The target was a 2'-5' RNA ligase from Actinomycetes. Its binding site spanned helices, strands and loops, and combined a charged helical face, rich in aspartate, with a small nonpolar patch bordered by arginine.

Target sequence: MAHSVELLLDADTDRTIRDRWDALTDVGIRSQAAHRGPSNRPHVTVAVAAAISAAVDAELTAVAATMLPLPCRIGAPVVFGHEPFVLARLVVPSAELLELQARIHRICLPHMTTGPFPHACPGSWTPHVTLARRLHAAQLERALPLAGDDLDATFVRLRRWDGDTKTEYALS

The starting binder was an antibody Fv: VH: QVQLVQSGAEVKKPGASVKVSCKAFGYTFLMYNIHWVRQAPGQGLEWVGWIRPVDGKTNYAQKFQGRVTMTRDTSISTAYMELSRLRSDDTAVYYCARNELDKPELDIWGQGTMVTVSS VL: DIQMTQSPSSVSASVGDRVTIACRASESVKSYLNWYQQRPGKAPQLLIYAASNLQSGVPSRFSGSGSGTDFTLTINSLQPEDFATYYCQQDRKYPYTFGGGTKLEIK

Here is the predicted structure of the unmutated complex.
Amino acid sequence: MAHSVELLLDADTDRTIRDRWDALTDVGIRSQAAHRGPSNRPHVTVAVAAAISAAVDAELTAVAATMLPLPCRIGAPVVFGHEPFVLARLVVPSAELLELQARIHRICLPHMTTGPFPHACPGSWTPHVTLARRLHAAQLERALPLAGDDLDATFVRLRRWDGDTKTEYALS
Amino acid sequence: QVQLVQSGAEVKKPGASVKVSCKAFGYTFLMYNIHWVRQAPGQGLEWVGWIRPVDGKTNYAQKFQGRVTMTRDTSISTAYMELSRLRSDDTAVYYCARNELDKPELDIWGQGTMVTVSS
Amino acid sequence: DIQMTQSPSSVSASVGDRVTIACRASESVKSYLNWYQQRPGKAPQLLIYAASNLQSGVPSRFSGSGSGTDFTLTINSLQPEDFATYYCQQDRKYPYTFGGGTKLEIK
Repeated sequence: MAHSVELLLDADTDRTIRDRWDALTDVGIRSQAAHRGPSNRPHVTVAVAAAISAAVDAELTAVAATMLPLPCRIGAPVVFGHEPFVLARLVVPSAELLELQARIHRICLPHMTTGPFPHACPGSWTPHVTLARRLHAAQLERALPLAGDDLDATFVRLRRWDGDTKTEYALS
Repeated sequence: QVQLVQSGAEVKKPGASVKVSCKAFGYTFLMYNIHWVRQAPGQGLEWVGWIRPVDGKTNYAQKFQGRVTMTRDTSISTAYMELSRLRSDDTAVYYCARNELDKPELDIWGQGTMVTVSS
Repeated sequence: DIQMTQSPSSVSASVGDRVTIACRASESVKSYLNWYQQRPGKAPQLLIYAASNLQSGVPSRFSGSGSGTDFTLTINSLQPEDFATYYCQQDRKYPYTFGGGTKLEIK
């Protein structure tokens, strides 16, 4: 299971994205709402690897105290891969967001046992909020109208996710 | 200690304006929105609106649109609510309250400011 | 606007009693429902958020349940400090709206 460092969204945006998850579920498309538990929240992954050591937590907490809250825009719908597809919303990659991600990456890199996943490296990172995974083409066609409008949002928290123990660690 | 401290009671005539302040202590002001909720004597609670200190964005209940202005001064961790063209049915205790940016519930409330509108 | 209806409007009870207060929304608020306590002359205080979660520092004799349109606040062993007015409030949609309140009085 992967470990990640994730940005969390303001309450209004969180609610709106959960409503989009529910809308997808209501038409028979498995969305991120299918994940149970209190740690299931809309988020943006900024670093991901097979493992990330807890040794990062003090430095990442300091980054969060300096750089959050960070206004952002949840932009256009995006589709990753080929069938089965991932449907997400793009987060507009402002200069400040790209700097935040690069700083988190530099802190985490020495603490990743097998290195970062390639799509999470600075210069290759597409910031996004996932709506649904593993969509075949007919499902994607039905899902796109339910992806909703753009949102003015705010990143408000940072967390580390340990996918092996299914534990979140608050960094802010 | 985390608290919201409001300005003192006001007595106003109909047609006047009032500006109530709400000063935050013991927490990072930009990490919370400030809501305003009023309570007429012997009545329930009524949401007036909110301000987001990080960018000054506001959201007002339609009933108050055009008469209320919410502002903040981040240098002194203070939010303000100004209500204009006062009428007798604006007589109420006005509370400020906060929500964490990622949790919509109002976890800490100010002590309230009594605004009395009478001729 | 989402209308919030509380019942009863008042209740008389004795220390040690179990008390239940109902709140009904005019449309689904899912779990976006909070409960507040207001003692006379004081500001409201948050008790329960997201329908069933106990706010930090609130005694475990308070509990919340429900989802959608029907919600319940329960006080399992009433204490003298619990005599107050209780409000439900939805934060599902703007404007945020409150129930009319339930006054809990000593019998």

All structures and effects on binding described here came from computational prediction, not from experiments. Numbering runs sequentially along each chain rather than by an antibody scheme. Binder residues are marked heavy or light, and all others belong to the target.

At the start, the heavy chain lay against target Pro69, Val156 and Arg157, while the light chain met the helix bearing Asp12, Arg15, Asp19 and Asp22. Each variant was built on, and compared with, the best design so far, called the template.

## Heavy D102I + light D91E

Heavy Asp102, in CDR-H3, formed salt bridges with target Arg41 and Arg157 and rested against Val156. Light Asp91, in CDR-L3, had a backbone hydrogen bond to Arg15. Where these mutations were made, predicted affinity was preserved, and the template stayed.

The isoleucine traded salt bridges for packing against target Leu8, Arg41, Val156 and Arg157, which may have compensated. The glutamate kept the backbone bond.

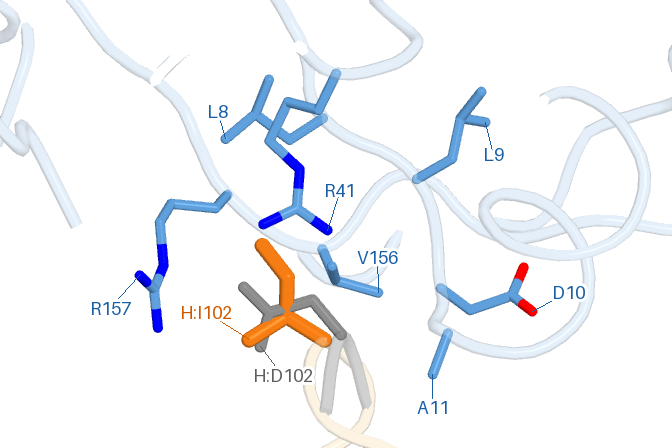
Heavy D102I near target Arg41, Val156 and Arg157, with the old side chain gray, the new one orange and target residues blue. Only one of the repeated predictions is pictured each time, with dashes for its possible hydrogen bonds; a bond that most other predictions lack is treated as absent in the text.

## Heavy L101M

Heavy Leu101, in CDR-H3, lay against target Pro69 and Val156 and hydrogen-bonded to Ala11, backbone to backbone. The predicted outcome for methionine was no change in affinity, so leucine remained.

Methionine lost Pro69 but kept the other contacts, apparently enough for a similarly sized nonpolar residue to serve.

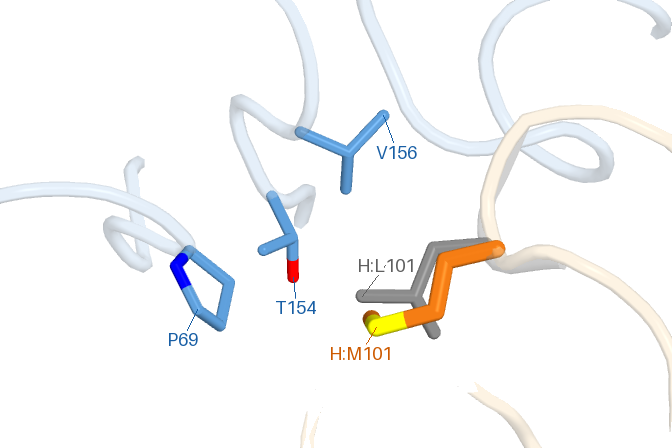
Heavy L101M beside target Pro69, Thr154 and Val156.

## Light K30H

Light Lys30, in CDR-L1, formed salt bridges with target Asp19 and Asp22. With histidine there, affinity was expected to fall, and the mutation was dropped.

Histidine only grazed Asp22. Shorter than lysine and mostly uncharged at neutral pH, it probably suited this acidic surface less well.

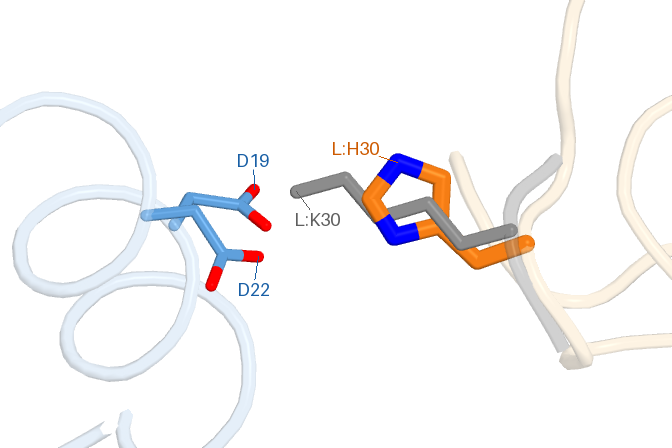
Light K30H beside target Asp19 and Asp22.

## Heavy W50Y + light K30Y

Heavy Trp50, in CDR-H2, brushed target Asp12, while light Lys30 paired with Asp19 and Asp22. The variant showed much poorer predicted binding and was discarded.

The binder could not be placed reliably, leaving no new contacts to interpret. Losing the lysine's charge was a plausible cause, though this pair did not separate the mutations.

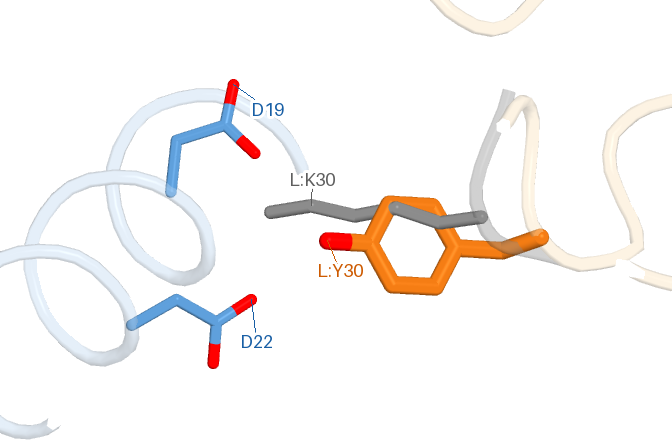
Light K30Y with target Asp19 and Asp22.

## Light Y32E + light Y94H

Light Tyr32, in CDR-L1, leaned on target Arg15, and light Tyr94, in CDR-L3, packed against and hydrogen-bonded to Asp12. The mutations made the modelled antibody bind far worse, and neither was kept.

The glutamate added a salt bridge to Arg15, but the histidine scarcely reached Asp12. The weakened Asp12 contact, or extra negative charge near an acidic helix, may have outweighed the new bridge.

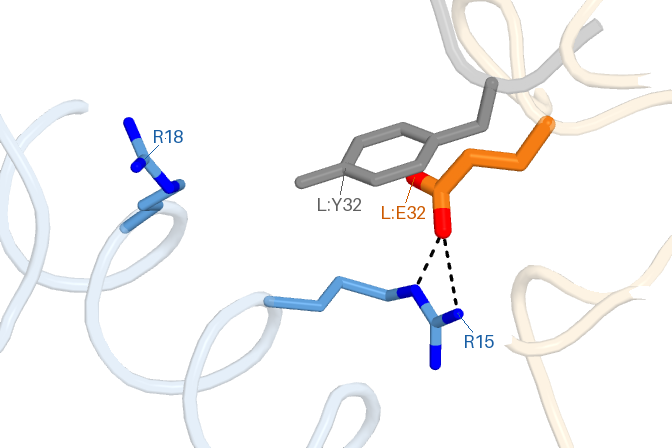
Light Y32E beside target Arg15 and Arg18.

## Light K30Y

This time only light Lys30, the partner of target Asp19 and Asp22, became tyrosine. The prediction was a far worse binder, and lysine stayed.

Again no dependable bound structure emerged. This mutation therefore sufficed for a large loss without heavy W50Y, perhaps because a bulky neutral ring could not replace a flexible cation.

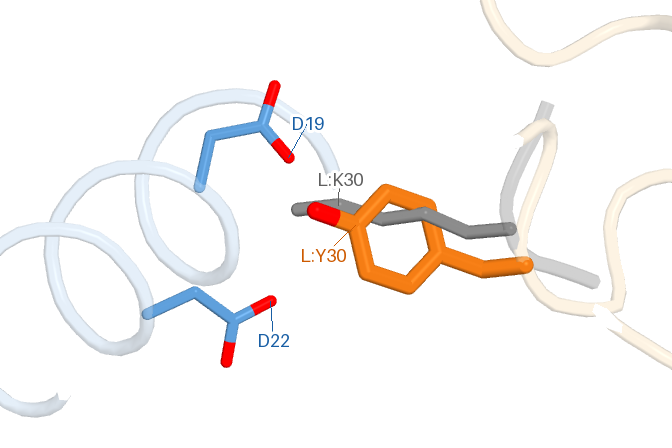
Light K30Y, made alone, with target Asp19 and Asp22.

## Heavy D55A

Heavy Asp55, in CDR-H2, had no consistent contact with the target. Where alanine replaced it, predicted affinity climbed, and this variant became the template.

Alanine itself only skimmed target Pro71. However, nearby heavy Arg52 now lay against Asp10, formed a salt bridge with it and hydrogen-bonded to Thr154. The old aspartate may have held that arginine back or been repelled by the acidic target. A residue can thus matter through its neighbours.

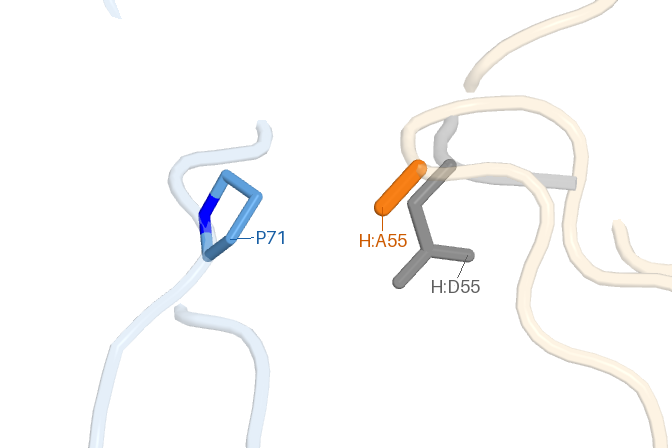
Heavy D55A beside target Pro71.

## Heavy R52Y + light K30H

Heavy Arg52 now engaged target Asp10 and Thr154, and light Lys30 still bridged Asp19 and Asp22. The predicted outcome was a large loss of affinity, so the template stood.

The tyrosine made only glancing contact with target Pro69 and Thr154, and heavy Val54 left Pro69. The histidine hydrogen-bonded to Asp22 without a salt bridge. Since light K30H alone had cost less on the earlier template, removing the arginine probably added to the damage.

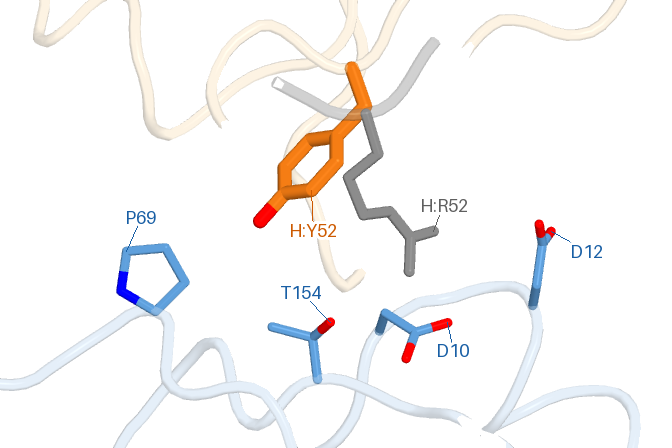
Heavy R52Y among target Asp10, Asp12, Pro69 and Thr154.

## Heavy M31F + light R92Q

Heavy Met31, in CDR-H1, rested on target Pro69. Light Arg92, in CDR-L3, formed a salt bridge with Asp19 and a backbone hydrogen bond to the like-charged Arg15. With both mutations, affinity was expected to fall, and the pair was set aside.

Phenylalanine reached target Leu68 as well as Pro69. Glutamine kept the backbone bond but lost Asp19. That bridge may have been worth more than relief from repulsion, although the ring could also have been responsible.

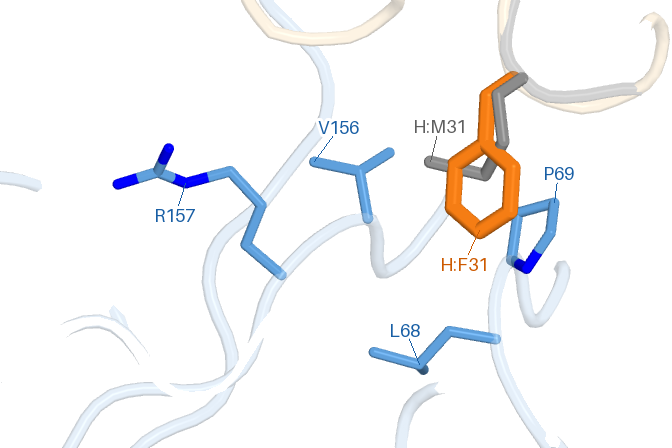
Heavy M31F near target Leu68 and Pro69.

## Heavy D102S + light Y94Q

Heavy Asp102 contacted target Val156 and paired with Arg157, while light Tyr94 hydrogen-bonded to Asp12. The variant showed essentially unchanged predicted binding and was not adopted.

Both new side chains made only faint contact, but light Tyr96 gained a hydrogen bond to target Asp12. This substitute partner may have cushioned the losses.

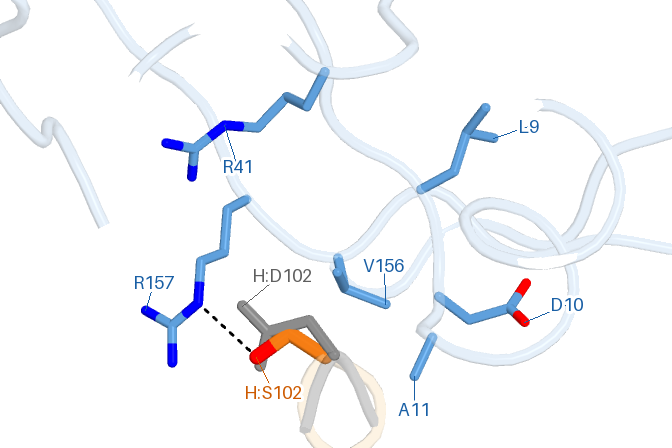
Heavy D102S near target Ala11, Val156 and Arg157.

## Heavy A55D + heavy K57R

In CDR-H2, heavy Ala55 lightly touched target Pro71, as heavy Lys57 did Asp152. The mutations made the modelled antibody bind worse, and the template was retained.

The new arginine hardly engaged Asp152, and with aspartate restored, heavy Arg52 lost Asp10 and Thr154. This mirrored heavy D55A, supporting the idea that an acid at heavy position 55 interfered with that neighbour.

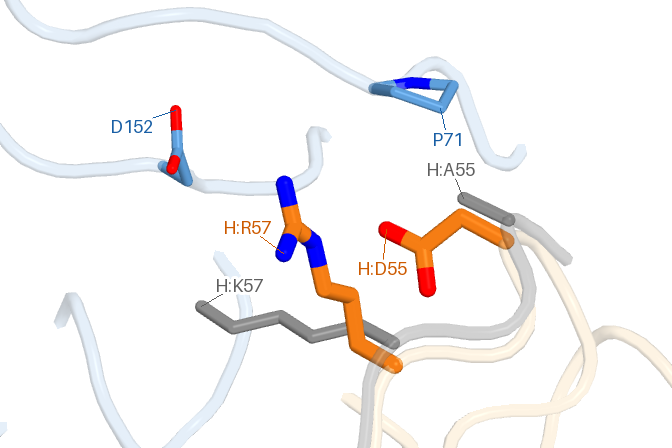
Heavy A55D + heavy K57R with target Pro71 and Asp152.

## Heavy T28N + heavy K57I

Heavy Thr28, in CDR-H1, had no lasting target contact, and heavy Lys57 just reached Asp152. The prediction was a better binder, which became the template.

The asparagine also stayed out of the interface. The isoleucine settled against target Asp152 and heavy Ala55 against Pro71, while heavy Leu101 lost Pro69 and heavy Pro104 lost Ala11. Closer seating of CDR-H2 could explain the gain, but neither mutation was tested alone.

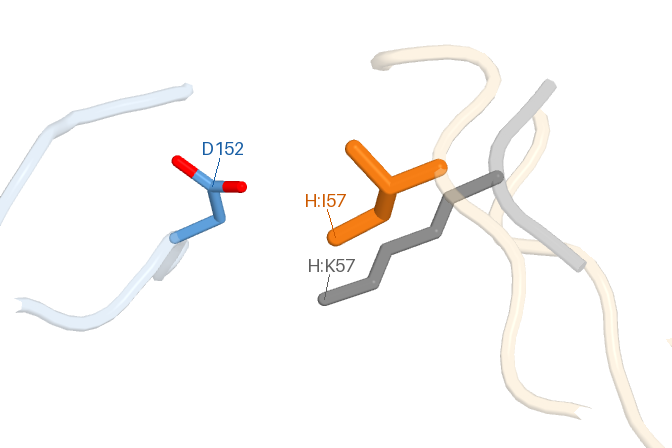
Heavy K57I beside target Asp152.

## Heavy R52Y + light Y94N

Heavy Arg52 held target Asp10 and Thr154, and light Tyr94 held Asp12. Where both were replaced, predicted affinity dropped steeply, and the variant was rejected.

No trustworthy arrangement of the complex was obtained. Removing the partners of neighbouring target aspartates together may have been more than the interface could absorb.

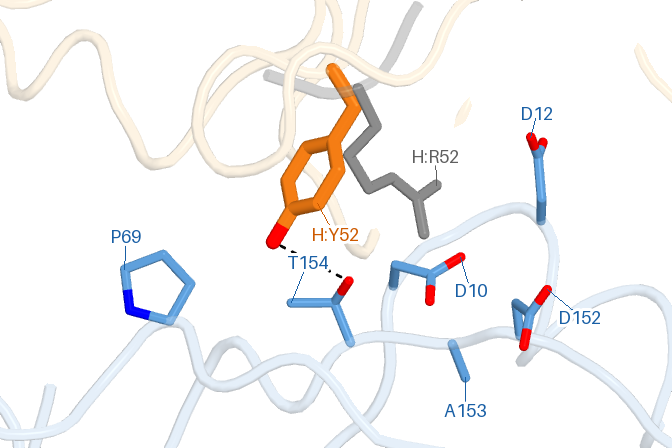
Heavy R52Y with target Asp10, Asp12 and Thr154.

## Heavy D102E + light Y32W

Heavy Asp102 lay against target Val156 and paired with Arg157, and light Tyr32 rested on Arg15. The predicted outcome was a loss of affinity, so neither mutation advanced.

Both replacements kept those contacts, the glutamate added a salt bridge to target Arg41, and heavy Arg52 gained one to Asp12. The contacts did not explain the loss.

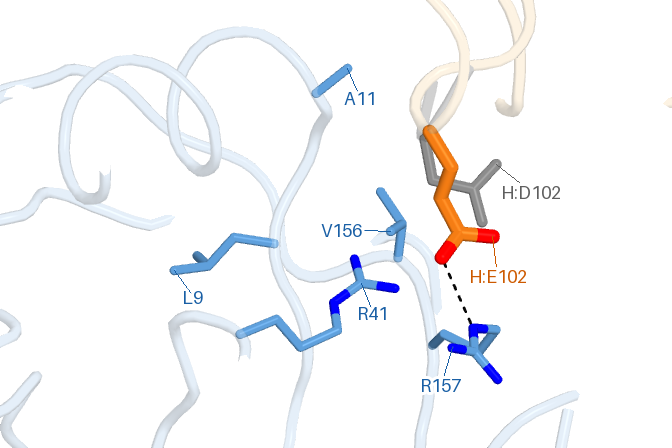
Heavy D102E near target Arg41, Val156 and Arg157.

## Heavy E100L + light K93R

Heavy Glu100, in CDR-H3, formed a salt bridge with target Arg157, whereas light Lys93, in CDR-L3, had no stable target partner. With these mutations, affinity was expected to rise, and the variant became the template.

The leucine only brushed Arg157, but the new arginine paired with target Asp19. Heavy Arg52 also bridged to Asp12, and heavy Leu101 regained Pro69. Fuller pairing with the target's aspartates probably helped, though the credit could not be divided between the mutations.

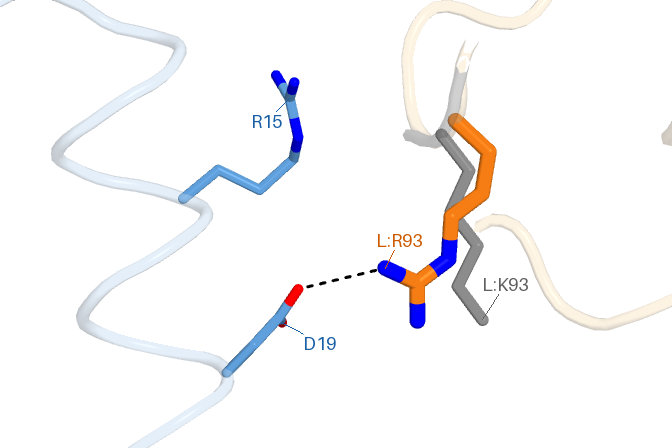
Light K93R beside target Arg15 and Asp19.

## Heavy M31E + heavy L101Y

Heavy Met31 and heavy Leu101 both touched target Pro69, and the leucine also met Val156 and the Ala11 backbone. The mutations made the modelled antibody bind far worse and were discarded.

The bound position was too uncertain to read. A charge beside the nonpolar patch, an oversized ring within it, or both may have spoiled the fit.

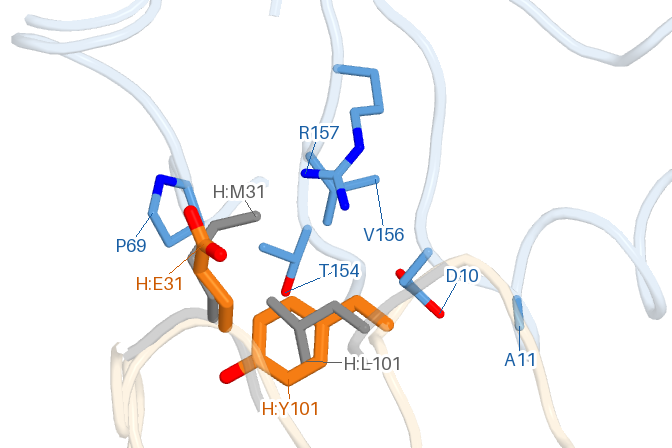
Heavy M31E + heavy L101Y with target Ala11, Pro69 and Val156.

## The final design and what the target favored

The best design carried heavy T28N + D55A + K57I + E100L and light K93R. It was predicted to bind far better than the start, with a confidently modelled interface.

Final sequence: VH: QVQLVQSGAEVKKPGASVKVSCKAFGYNFLMYNIHWVRQAPGQGLEWVGWIRPVAGITNYAQKFQGRVTMTRDTSISTAYMELSRLRSDDTAVYYCARNLLDKPELDIWGQGTMVTVSS VL: DIQMTQSPSSVSASVGDRVTIACRASESVKSYLNWYQQRPGKAPQLLIYAASNLQSGVPSRFSGSGSGTDFTLTINSLQPEDFATYYCQQDRRYPYTFGGGTKLEIK

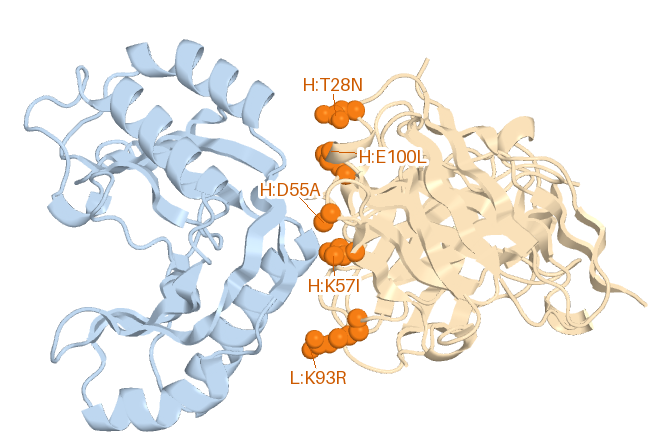
The final complex, with the target pale blue, the binder pale orange and side chains that differ from the start as orange spheres.

The predictions favored long, positive side chains facing the target's aspartates. In the final design, heavy Arg52 paired with Asp10 and Asp12, light Lys30 with Asp22, and light Arg92 and light Arg93 with Asp19. Light Tyr32 against Arg15 and light Tyr94 against Asp12 completed that face.

Around target Pro69, Pro71 and Val156, they favored modest nonpolar residues: heavy Met31, heavy Val54, heavy Ala55, and leucine or methionine at heavy 101, whose backbone bonded to Ala11. The acids facing Arg157 seemed less essential, since heavy 100 accepted leucine and heavy 102 accepted isoleucine or serine, each alongside another mutation.

The predictions most clearly disfavored histidine or tyrosine at light 30 and aspartate at heavy 55. Paired mutations also cautioned, less conclusively, against removing heavy Arg52 or light Arg92, replacing light Tyr32, and bringing charge or aromatic bulk to the patch around target Pro69.